A phenylalanine near the start of the target chain sits where two helices of a 92-residue minibinder meet it. The target is the central glycolytic genes regulator from Clostridia, or possibly one domain of it, and the site is a mostly helical surface, rich in isoleucines and interspersed with polar and charged residues. All structures and effects on binding described here come from a model's predictions, not from laboratory measurements.

Target sequence: MNYFIEIQKIIAPEISEIIEKRYSILLTIKYNQPVGRRNIAYLLDETERWVRSELDILKKQNLIKVEPQGMSVTKEGEEILNQISVYMEELKGLNMLSRELETMLGVKKVIIVPGDCEKKPEVLKEMGRKAFEYIKGYIRDNSIIAVTGGTSTMAVAENAKDLDKKEVVVVPAIGGNNGSHATQANAVAEKLAAKINASYYPLYLPQNINEEMLKTMLADPNISKVVDLIDRADIFIFGLSTFEQIAKKRKLDDEMKNNLKRKGAFAEAFGYYFNKKGEVIHKSGSIGIKIEGYGNISTVVCIAGGLIKAEAIISINKGKEKNILVIDEKVGEQIYNIGRSMNNGY

Starting binder: SSLADLIKAFIKFLKALSEAVEKGETSPEAKKRFKEFKKEFKKLKKSGDSSSEYKASKANIKRAFKIAKLYIRFFLPDLAPEYDEIEDDLKN

A model of the two together, with the target as the first chain:
């Protein structure tokens, strides 16, 4: 317990509010640089006058630099951002919330990023950065990393850095057709591999393959090689969607939608539909990570944000003792509230 | 106690800083209170007992000065030399 933090919260809460706003400005610049004052004001939903005043202060402090093409964060600004991140976590009680959620869900680790990724896109990018910073310590020479598609996993890939590790391989966790999700998995894998200087092997498959077609395609050494890499993944990074989100995104026909709904479909992740209890009710017809092999993967990262996903995050992650969950503050608070209500089910 | 005096000095610094921030003014008072907070830290450390209040509270005290560094950086940059004087003392 840090009694100086508690004293500060009581005596001078307005100081914390200003630091939080300057954190938001610096973070917005970091993820949009080079960026102009008008765009910063728009992204923050603040007046240009207020933003100008704050930017003048940050410039005087050498935390940002102003050039003809726009503003960017200095090296000193990057270092201060890291210090503010730790301060914000303590101020908001996010370390305590993380430990409560780890216990409640039975997962290895919960990483909570301040803010609301539905309101501020830079929060999702910071979630991706923090996810990568955590898992980089698990990446070894010859590591195999499997990733799913989606904006959350792309945030991880976009914010990754070179690790100076040899023979690292990145593969999509779901083979795909020209559909949205499988194609995105290949794109996420390619981006991550480029960022960490790893090899990338795509997996392209026709939609709705049958058993005979699958057997024929697995006879192709190039396809079977990638499937073998997926089966031997050391690190698995995935996002998730509610059933309603994925049904709309994939334009499921009414028959499929009604069938899945009748089976209790509640969430989708890595080619599987789950009910509210987290039980698998349907597997898509694609090739990828097998649920039977999930327990053999040494490092599993679920990255997800947004209030509507709170129950889906619980359903997929509860009891997954190896899972590392990366979420925003808003969904973290909602998960906590839901878990308390379930314990008090009177 | 010396720790209680340190806490009181920190409270006075925060109050003076909060007032200056609300008024948008430079704050001779906040600067004065930071110097007093720094003085109380030096007295607590110099009390000469490595098993004392200082050693038991060292992690909390280091965190208080890290917070003060952020406040100085954002609100009172003229105090950076005052903070820098104690940075090595905080490591030991």
């Amino acid at each position: 317990m840090n009694y100086f933090i508690e004293i500060q919260k009581i005596i001078a809460p307005e100081i914390s509010e200003i630091i939080e706003k300057r954190y938001s400005i610096l973070l917005t610049i970091k993820y949009n640089q080079p960026v102009g004052r008008r765009n910063i004001a728009y992204l923050l939903d603040e007046t240009e006058r207020w933003v100008r005043s704050e930017l003048d202060i940050l410039k005087k402090q050498n935390l940002i630099k102003v050039e003809p093409q726009g503003m960017s964060v200095t090296k000193e600004g990057e270092e201060i951002l890291n210090q503010i991140s730790v301060y914000m976590e303590e101020l908001k009680g996010l370390n305590m919330l993380s430990r409560e959620l780890e216990t409640m869900l039975g997962v290895k680790k919960v990483i909570i990023v301040p803010g609301d990724c539905e309101k501020k896109p830079e929060v999702l990018k910071e979630m991706g950065r923090k996810a990568f910073e955590y898992i980089k310590g698990y990446i070894r020479d010859n590591s195999i990393i499997a990733v799913t598609g989606g904006t959350s996993t792309m945030a991880v890939a976009e914010n990754a850095k070179d690790l100076d590790k040899k023979e690292v391989v990145v593969v999509p966790a779901i083979g795909g057709n020209n559909g949205s999700h499988a194609t995105q998995a290949n794109a996420v894998a390619e981006k991550l591999a480029a960022k960490i200087n790893a090899s990338y092997y795509p997996l392209y498959l026709p939609q709705n393959i049958n058993e005979e077609m699958l057997k024929t395609m697995l006879a192709d050494p190039n396809i079977s090689k990638v499937v073998d890499l997926i089966d031997r993944a050391d690190i698995f990074i995935f996002g998730l969607s509610t059933f309603e989100q994925i049904a709309k995104k994939r334009k499921l026909d009414d028959e499929m939608k009604n069938n899945l709904k009748r089976k209790g479909a509640f969430a989708e992740a890595f080619g599987y539909y789950f009910n509210k209890k987290g039980e698998v009710i349907h597997k898509s017809g694609s090739i990828g990570i097998k649920i039977e092999g999930y327990g053999n993967i040494s490092t599993v990262v679920c990255i997800a944000g947004g209030l509507i996903k709170a129950e889906a995050i619980i359903s997929i992650n509860k009891g997954k003792e190896k899972n590392i969950l990366v979420i925003d503050e808003k969904v973290g608070e909602q998960i906590y509230n839901i878990g308390r209500s379930m314990n008090n089910g009177y | 106690s010396s720790l209680a005096d340190l806490i009181k000095a920190f409270i006075k610094f925060l109050k003076a800083l909060s007032e200056a921030v609300e008024k948008g003014e430079t704050s001779p008072e906040a600067k004065k209170r930071f110097k007093e907070f720094k003085k109380e830290f030096k007295k607590l450390k110099k009390s000469g007992d490595s098993s004392s209040e200082y050693k038991a509270s060292k992690a909390n005290i280091k965190r208080a000065f890290k917070i003060a560094k952020l406040y100085i950086r954002f609100f009172l940059p003229d105090l950076a030399p005052e903070y820098d004087e104690i940075e090595d003392d905080l490591k030991n």

At the outset, the binder's first helix lies along target Phe4, Ile7, Ile11 and Ile15, while its third reaches from target Asn2 and Phe4 across to Ile19, Ile84 and Tyr87. Each round mutates the baseline, meaning the best binder so far.

The first round tries Ser18Gly, and predicted binding is greatly reduced. The serine hydrogen-bonds to target Glu14, and without it the binder cannot be placed reliably. Glycine removes the hydroxyl and tends to loosen a helix, and either could be responsible.

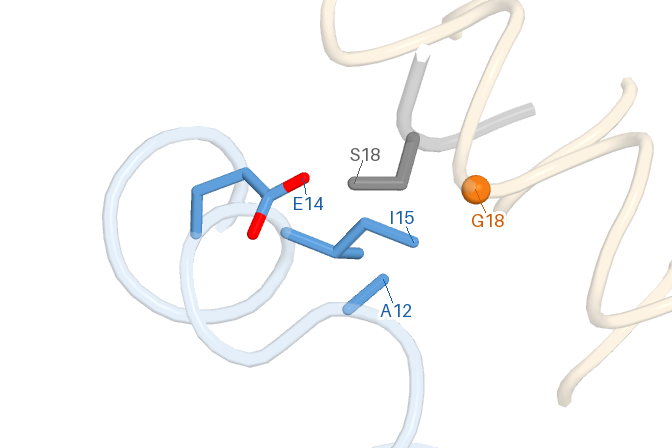
Ser18Gly near target Ala12, Glu14 and Ile15, with the old side chain gray, the new orange and the target's residues blue. In every panel, a dashed line is a polar contact in that particular model; the text follows the consensus of the predictions, so the two can differ.

Asn60Gln, in round two, is predicted to be advantageous and enters the baseline. The asparagine rests against target Asn2, Tyr3 and Phe4. Glutamine gives up Phe4 but hydrogen-bonds to the backbone of target Met1 and Tyr3, probably because one more methylene brings its amide within reach.

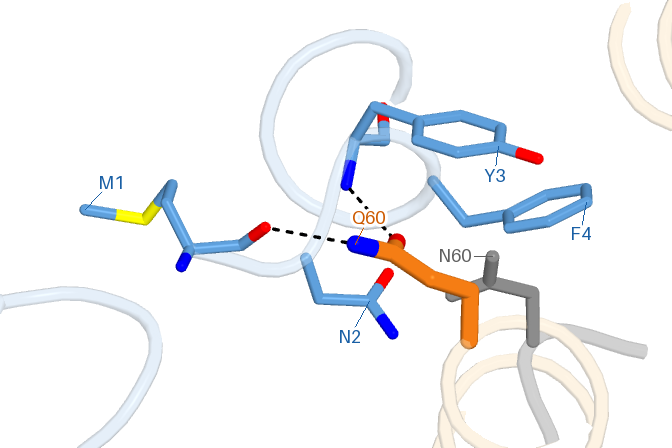
Asn60Gln with target Met1, Asn2, Tyr3 and Phe4.

Round three pairs Ile61Leu with Leu70His, giving a far poorer predicted binder with no dependable placement. Binder Ile61 only grazes target Phe4, whereas Leu70 nestles among target Ile80, Gln83, Ile84 and Tyr87. A polar histidine in that largely oily patch is the likelier culprit, though the mutations are not tested apart.

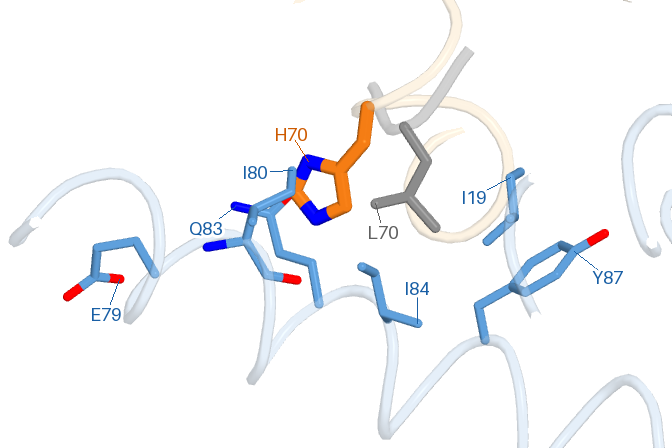
Leu70His among target Ile80, Gln83, Ile84 and Tyr87.

With Ala64Gly in round four, computed binding goes up, and the glycine stays. Removing the methyl group nearly ends this position's contact with target Phe4, which now meets Phe37 of the binder's second helix and parts from binder Ile7. The extra room may let the ring settle more comfortably between the helices.

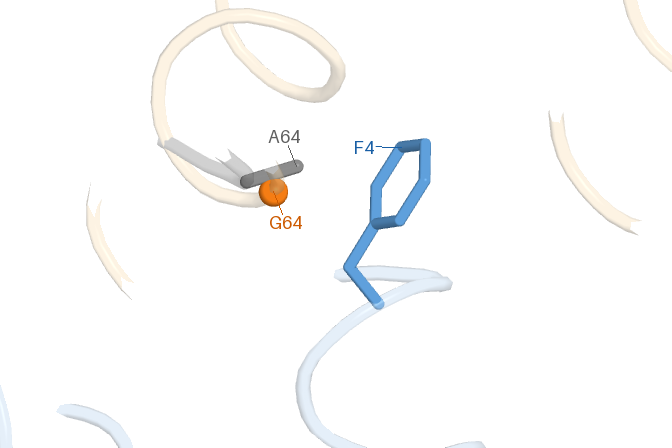
Ala64Gly opposite target Phe4.

Round five combines Leu3Met and Arg73Glu, which are predicted to be severely damaging. Binder Met3 gains a contact with target Phe4. Position 73, however, trades target Ile80 and a hydrogen bond to the Gln61 backbone for a bond to target Gln83, and binder Gln60 loses some of its hold. An acid may be unwelcome near target Glu76, but its share of the loss is unknown.

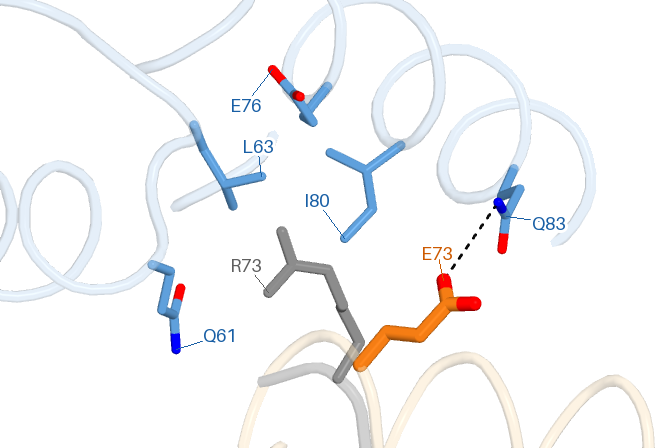
Arg73Glu with target Gln61, Glu76, Ile80 and Gln83.

Tyr71Arg follows in round six and is predicted to bind much worse. This third-helix tyrosine covers target Ile15 and Ile19 and hydrogen-bonds to target Gln8, while the arginine variant finds no convincing position. Burying a charge against the isoleucines is a plausible cause.

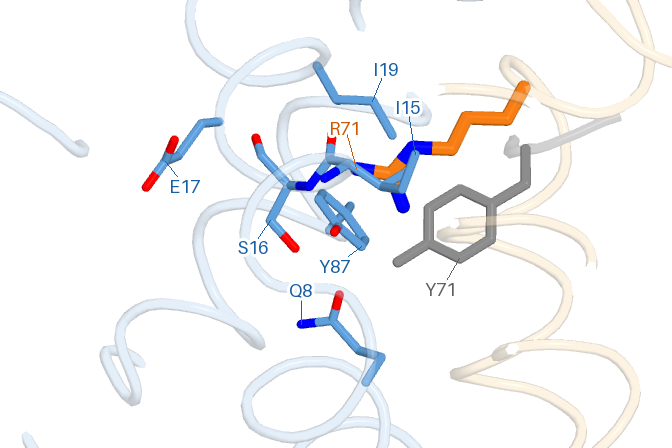
Tyr71Arg near target Gln8, Ile15, Ile19 and Tyr87.

In round seven, Ile11Met and Arg73His together reduce predicted binding. Binder Met11 keeps the contact with target Ile11 but loses target Ile7. His73 only brushes target Gln61 and Ile80, both of which the longer arginine engages. The interface thins in both places, so either mutation could matter.

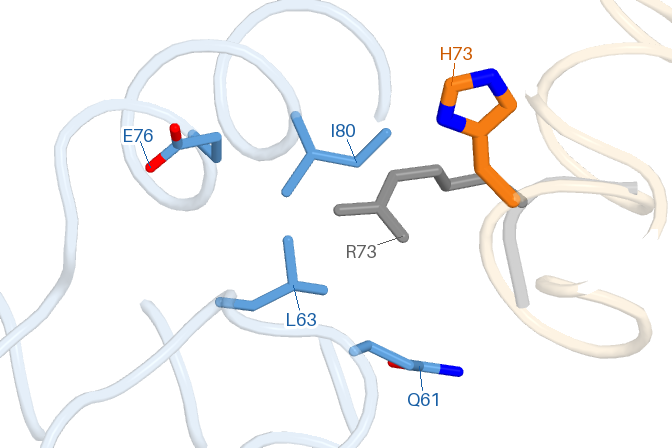
Arg73His beside target Gln61, Leu63, Glu76 and Ile80.

Round eight brings Leu14Phe and Ile67Val, and computed binding goes down steeply, leaving the arrangement of the complex uncertain. Binder Leu14 fits against target Ile7, Gln8 and Ile11, and binder Ile67 against target Phe4, Ile5 and Tyr87. Both replacements are hydrophobic, which suggests a problem of shape: the ring may crowd its neighbors, or the valine may leave a gap.

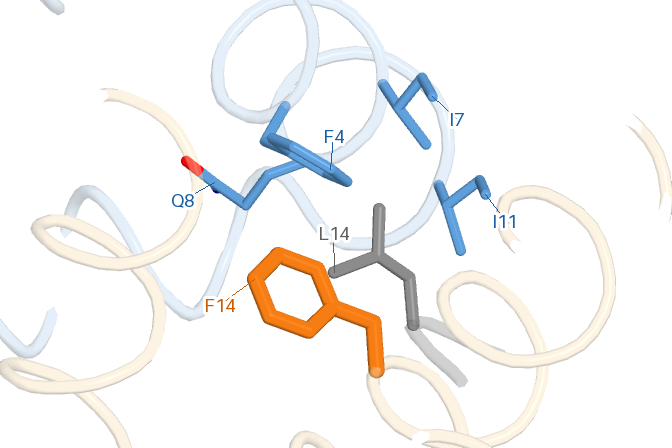
Leu14Phe with target Phe4, Ile7, Gln8 and Ile11.

Phe75Tyr, in round nine, is a much poorer predicted binder. The phenylalanine, at the end of the third helix, lies on target Ile15, Ile18 and Ile19. The variant yields no trustworthy complex, perhaps because its added hydroxyl would have to shed water without finding a polar partner.

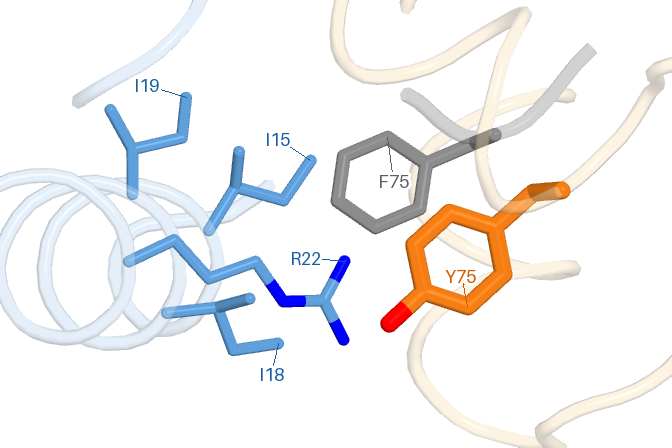
Phe75Tyr near target Ile15, Ile18, Ile19 and Arg22.

Round ten tests Tyr71Thr, which is predicted to be tolerated but brings no clear gain, so tyrosine stays. Threonine scarcely reaches target Gln8, Ile15 and Ile19, while binder Ile7 regains target Phe4. The ring and its hydrogen bond thus seem dispensable, and arginine's trouble here more likely comes from its own charge or length.

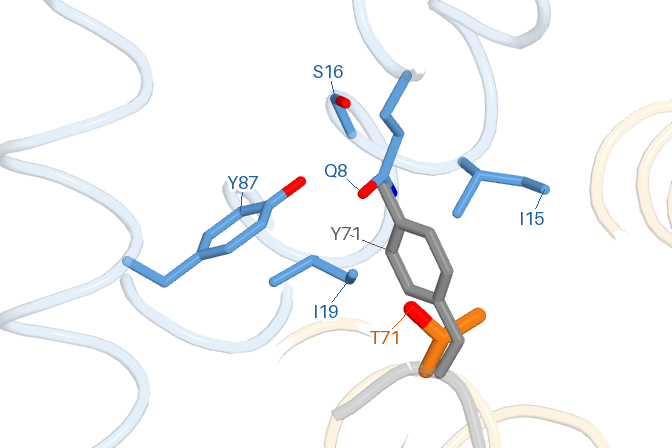
Tyr71Thr with target Gln8, Ile15, Ile19 and Tyr87.

Gly64Met, in round eleven, sharply reduces predicted binding. Glycine makes only glancing contact with target Phe4, and methionine leaves the binder without a credible fit. With glycine also favored over alanine, the simplest reading is that the target's ring needs this space.

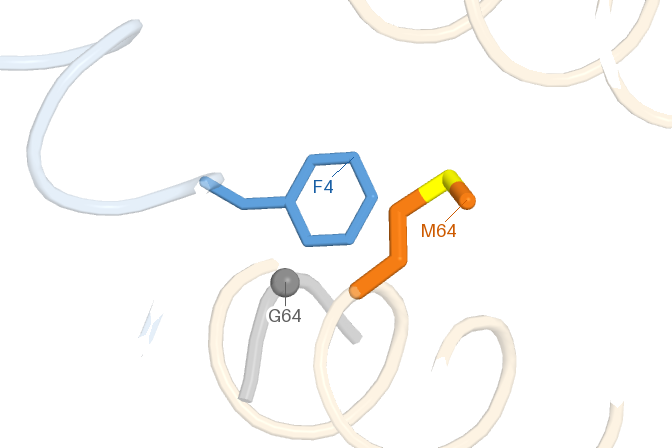
Gly64Met opposite target Phe4.

Round twelve joins Ile7Leu to Arg73Tyr, and predicted binding is improved, so both are carried forward. Where the binder's isoleucine only skims target Ile7, leucine sits against that residue and target Phe4. Tyr73 hydrogen-bonds to target Gln61 through its own backbone, replacing arginine's bond to the Gln61 backbone and its contact with target Ile80. Snugger packing by leucine could explain the gain, but neither mutation is isolated.

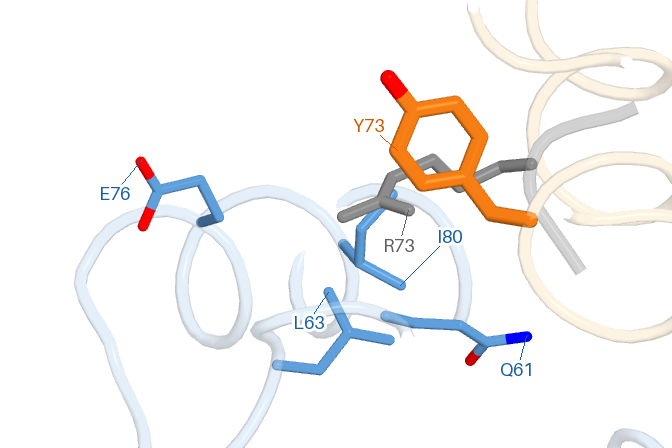
Arg73Tyr beside target Gln61, Leu63, Glu76 and Ile80.

The variant of round thirteen, Ser18Gly with Ala80Lys, is predicted to bind worse. Unlike alanine, the lysine reaches the target from the fourth helix, bonding to the Gln61 backbone, and binder Lys69 meets target Gln83. Yet Gly18 loses the hydrogen bond to target Glu14, and binder Glu22 now sits close to that like charge. Given round one, the missing serine is the main suspect.

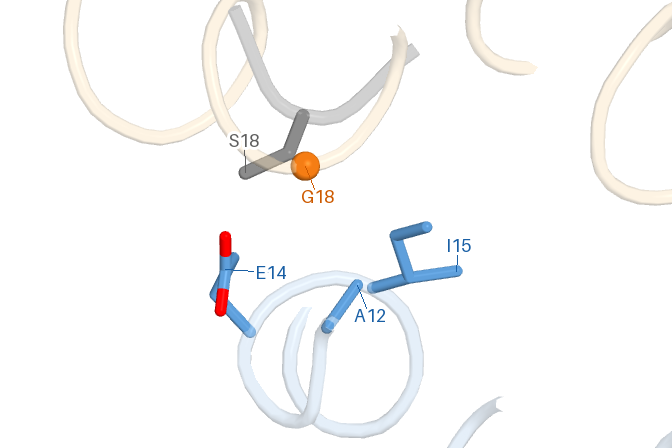
Ser18Gly with target Ala12, Glu14 and Ile15.

Round fourteen couples Phe74Leu with Ala80Lys, producing a better predicted binder that becomes the baseline. Leu74 keeps target Ile19 and Ile84, along with its backbone hydrogen bonds to target Arg22 and Gln61, but gives up the ring's packing against target Arg22, Leu58, Leu63 and Ile80. Lys80 forms a salt bridge with target Glu76, and binder Phe75 picks up target Arg22. The charge pair, an easier fit or both may outweigh the lost contacts.

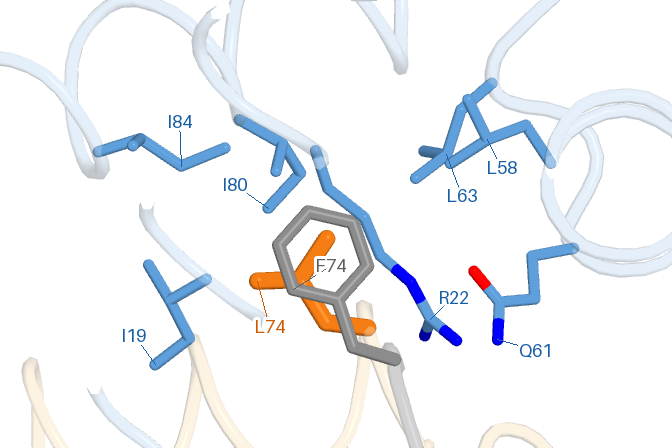
Phe74Leu among target Ile19, Arg22, Leu58, Gln61, Leu63, Ile80 and Ile84.

Ile67Met, in round fifteen, leaves predicted binding essentially unchanged and is not kept. Methionine retains target Ile5 and extends to target Tyr87. Elsewhere, gains and losses may cancel: hydrogen bonds form to the target's Met1 backbone, for example, while binder Phe37 leaves target Phe4.

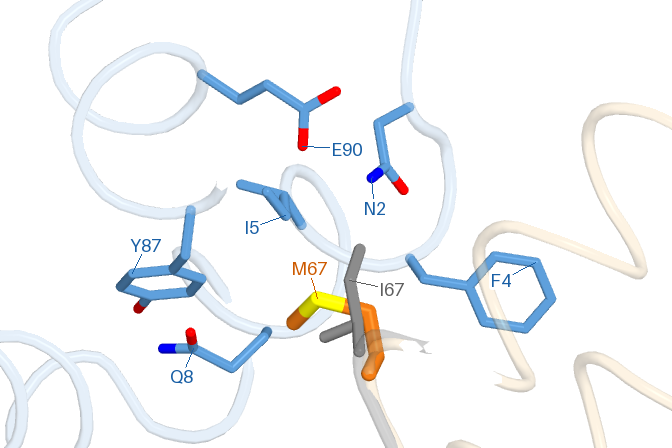
Ile67Met near target Phe4, Ile5, Gln8 and Tyr87.

Round sixteen introduces Val21Met, Gln60Arg, Leu74Gly and Lys80Tyr, a set predicted to be highly damaging. The original residues respectively touch target Ile15, hydrogen-bond to target Asn2 and Tyr3, cover target Ile19 and Ile84, and pair with target Glu76. With so much disturbed and no reliable complex to inspect, the cause cannot be assigned.

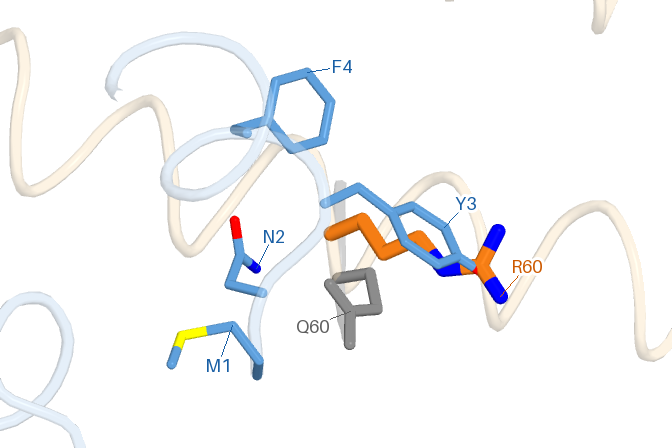
Gln60Arg with target Met1, Asn2, Tyr3 and Phe4.

Round seventeen introduces Arg63Phe, Lys66Leu, Ile67Met and Leu70Val along the third helix. Computed binding goes up, and all are retained. Phe63 gives up arginine's salt bridge to target Glu90 but adds contacts with target Ile5, Val86 and Tyr87. Leu66 lies against target Gln83, Val86 and Tyr87, where lysine hardly reaches Gln83. Met67 adds target Phe4, Gln8 and Tyr87, and Val70 exchanges target Tyr87 for Ile19 and Gln83 while keeping Ile84. A broader hydrophobic face probably helps, and since Ile67Met alone makes little difference, the gain appears to need one or more of its companions.

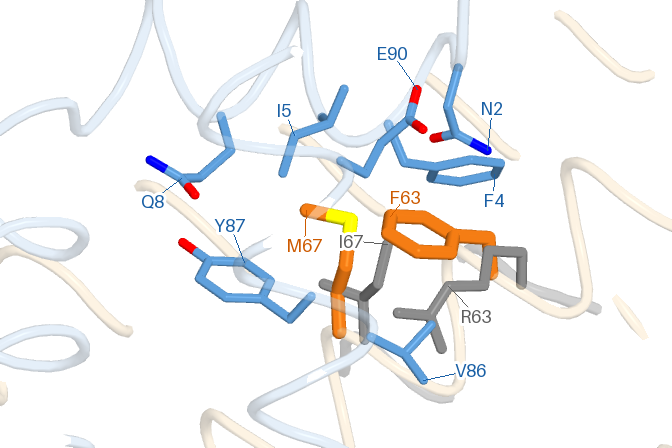
Arg63Phe and Ile67Met with target Phe4, Ile5, Gln8, Val86, Tyr87 and Glu90.

This last design is the best overall and is predicted to bind far better than the start. It carries Ile7Leu, Asn60Gln, Arg63Phe, Ala64Gly, Lys66Leu, Ile67Met, Leu70Val, Arg73Tyr, Phe74Leu and Ala80Lys.

Final binder: SSLADLLKAFIKFLKALSEAVEKGETSPEAKKRFKEFKKEFKKLKKSGDSSSEYKASKAQIKFGFLMAKVYIYLFLPDLKPEYDEIEDDLKN

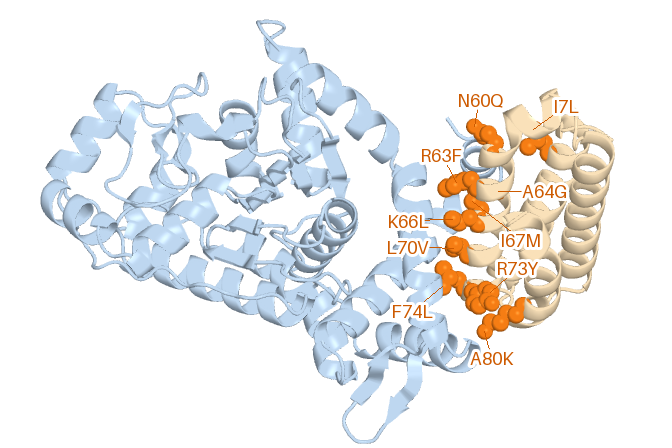
The final complex, with the target pale blue, the binder pale orange and side chains that differ from the start as orange spheres.

Against this target, the predictions favor a well-fitted hydrophobic face. Binder Leu7, Phe10, Ile11 and Leu14 cover the stretch from target Phe4 to Ile11, and binder Gly64 seems to leave room for the Phe4 ring. Binder Phe63, Leu66, Met67 and Val70, favored as a group, span target Ile5, Ile84, Val86 and Tyr87, while binder Leu74 and Phe75 cover the patch around target Ile19. At the edges, the preferred design offers polar partners: Ser18 for target Glu14, Gln60 for the target's first residues, and Lys80 for target Glu76.

Single mutations argue against glycine at binder position 18, bulk at 64, arginine at 71 and an added hydroxyl at 75, although position 71 accepts the smaller threonine. Histidine at 70, phenylalanine at 14 and glutamate or histidine at 73 also look unfavorable in the predictions, with less certainty because each appears only alongside another mutation.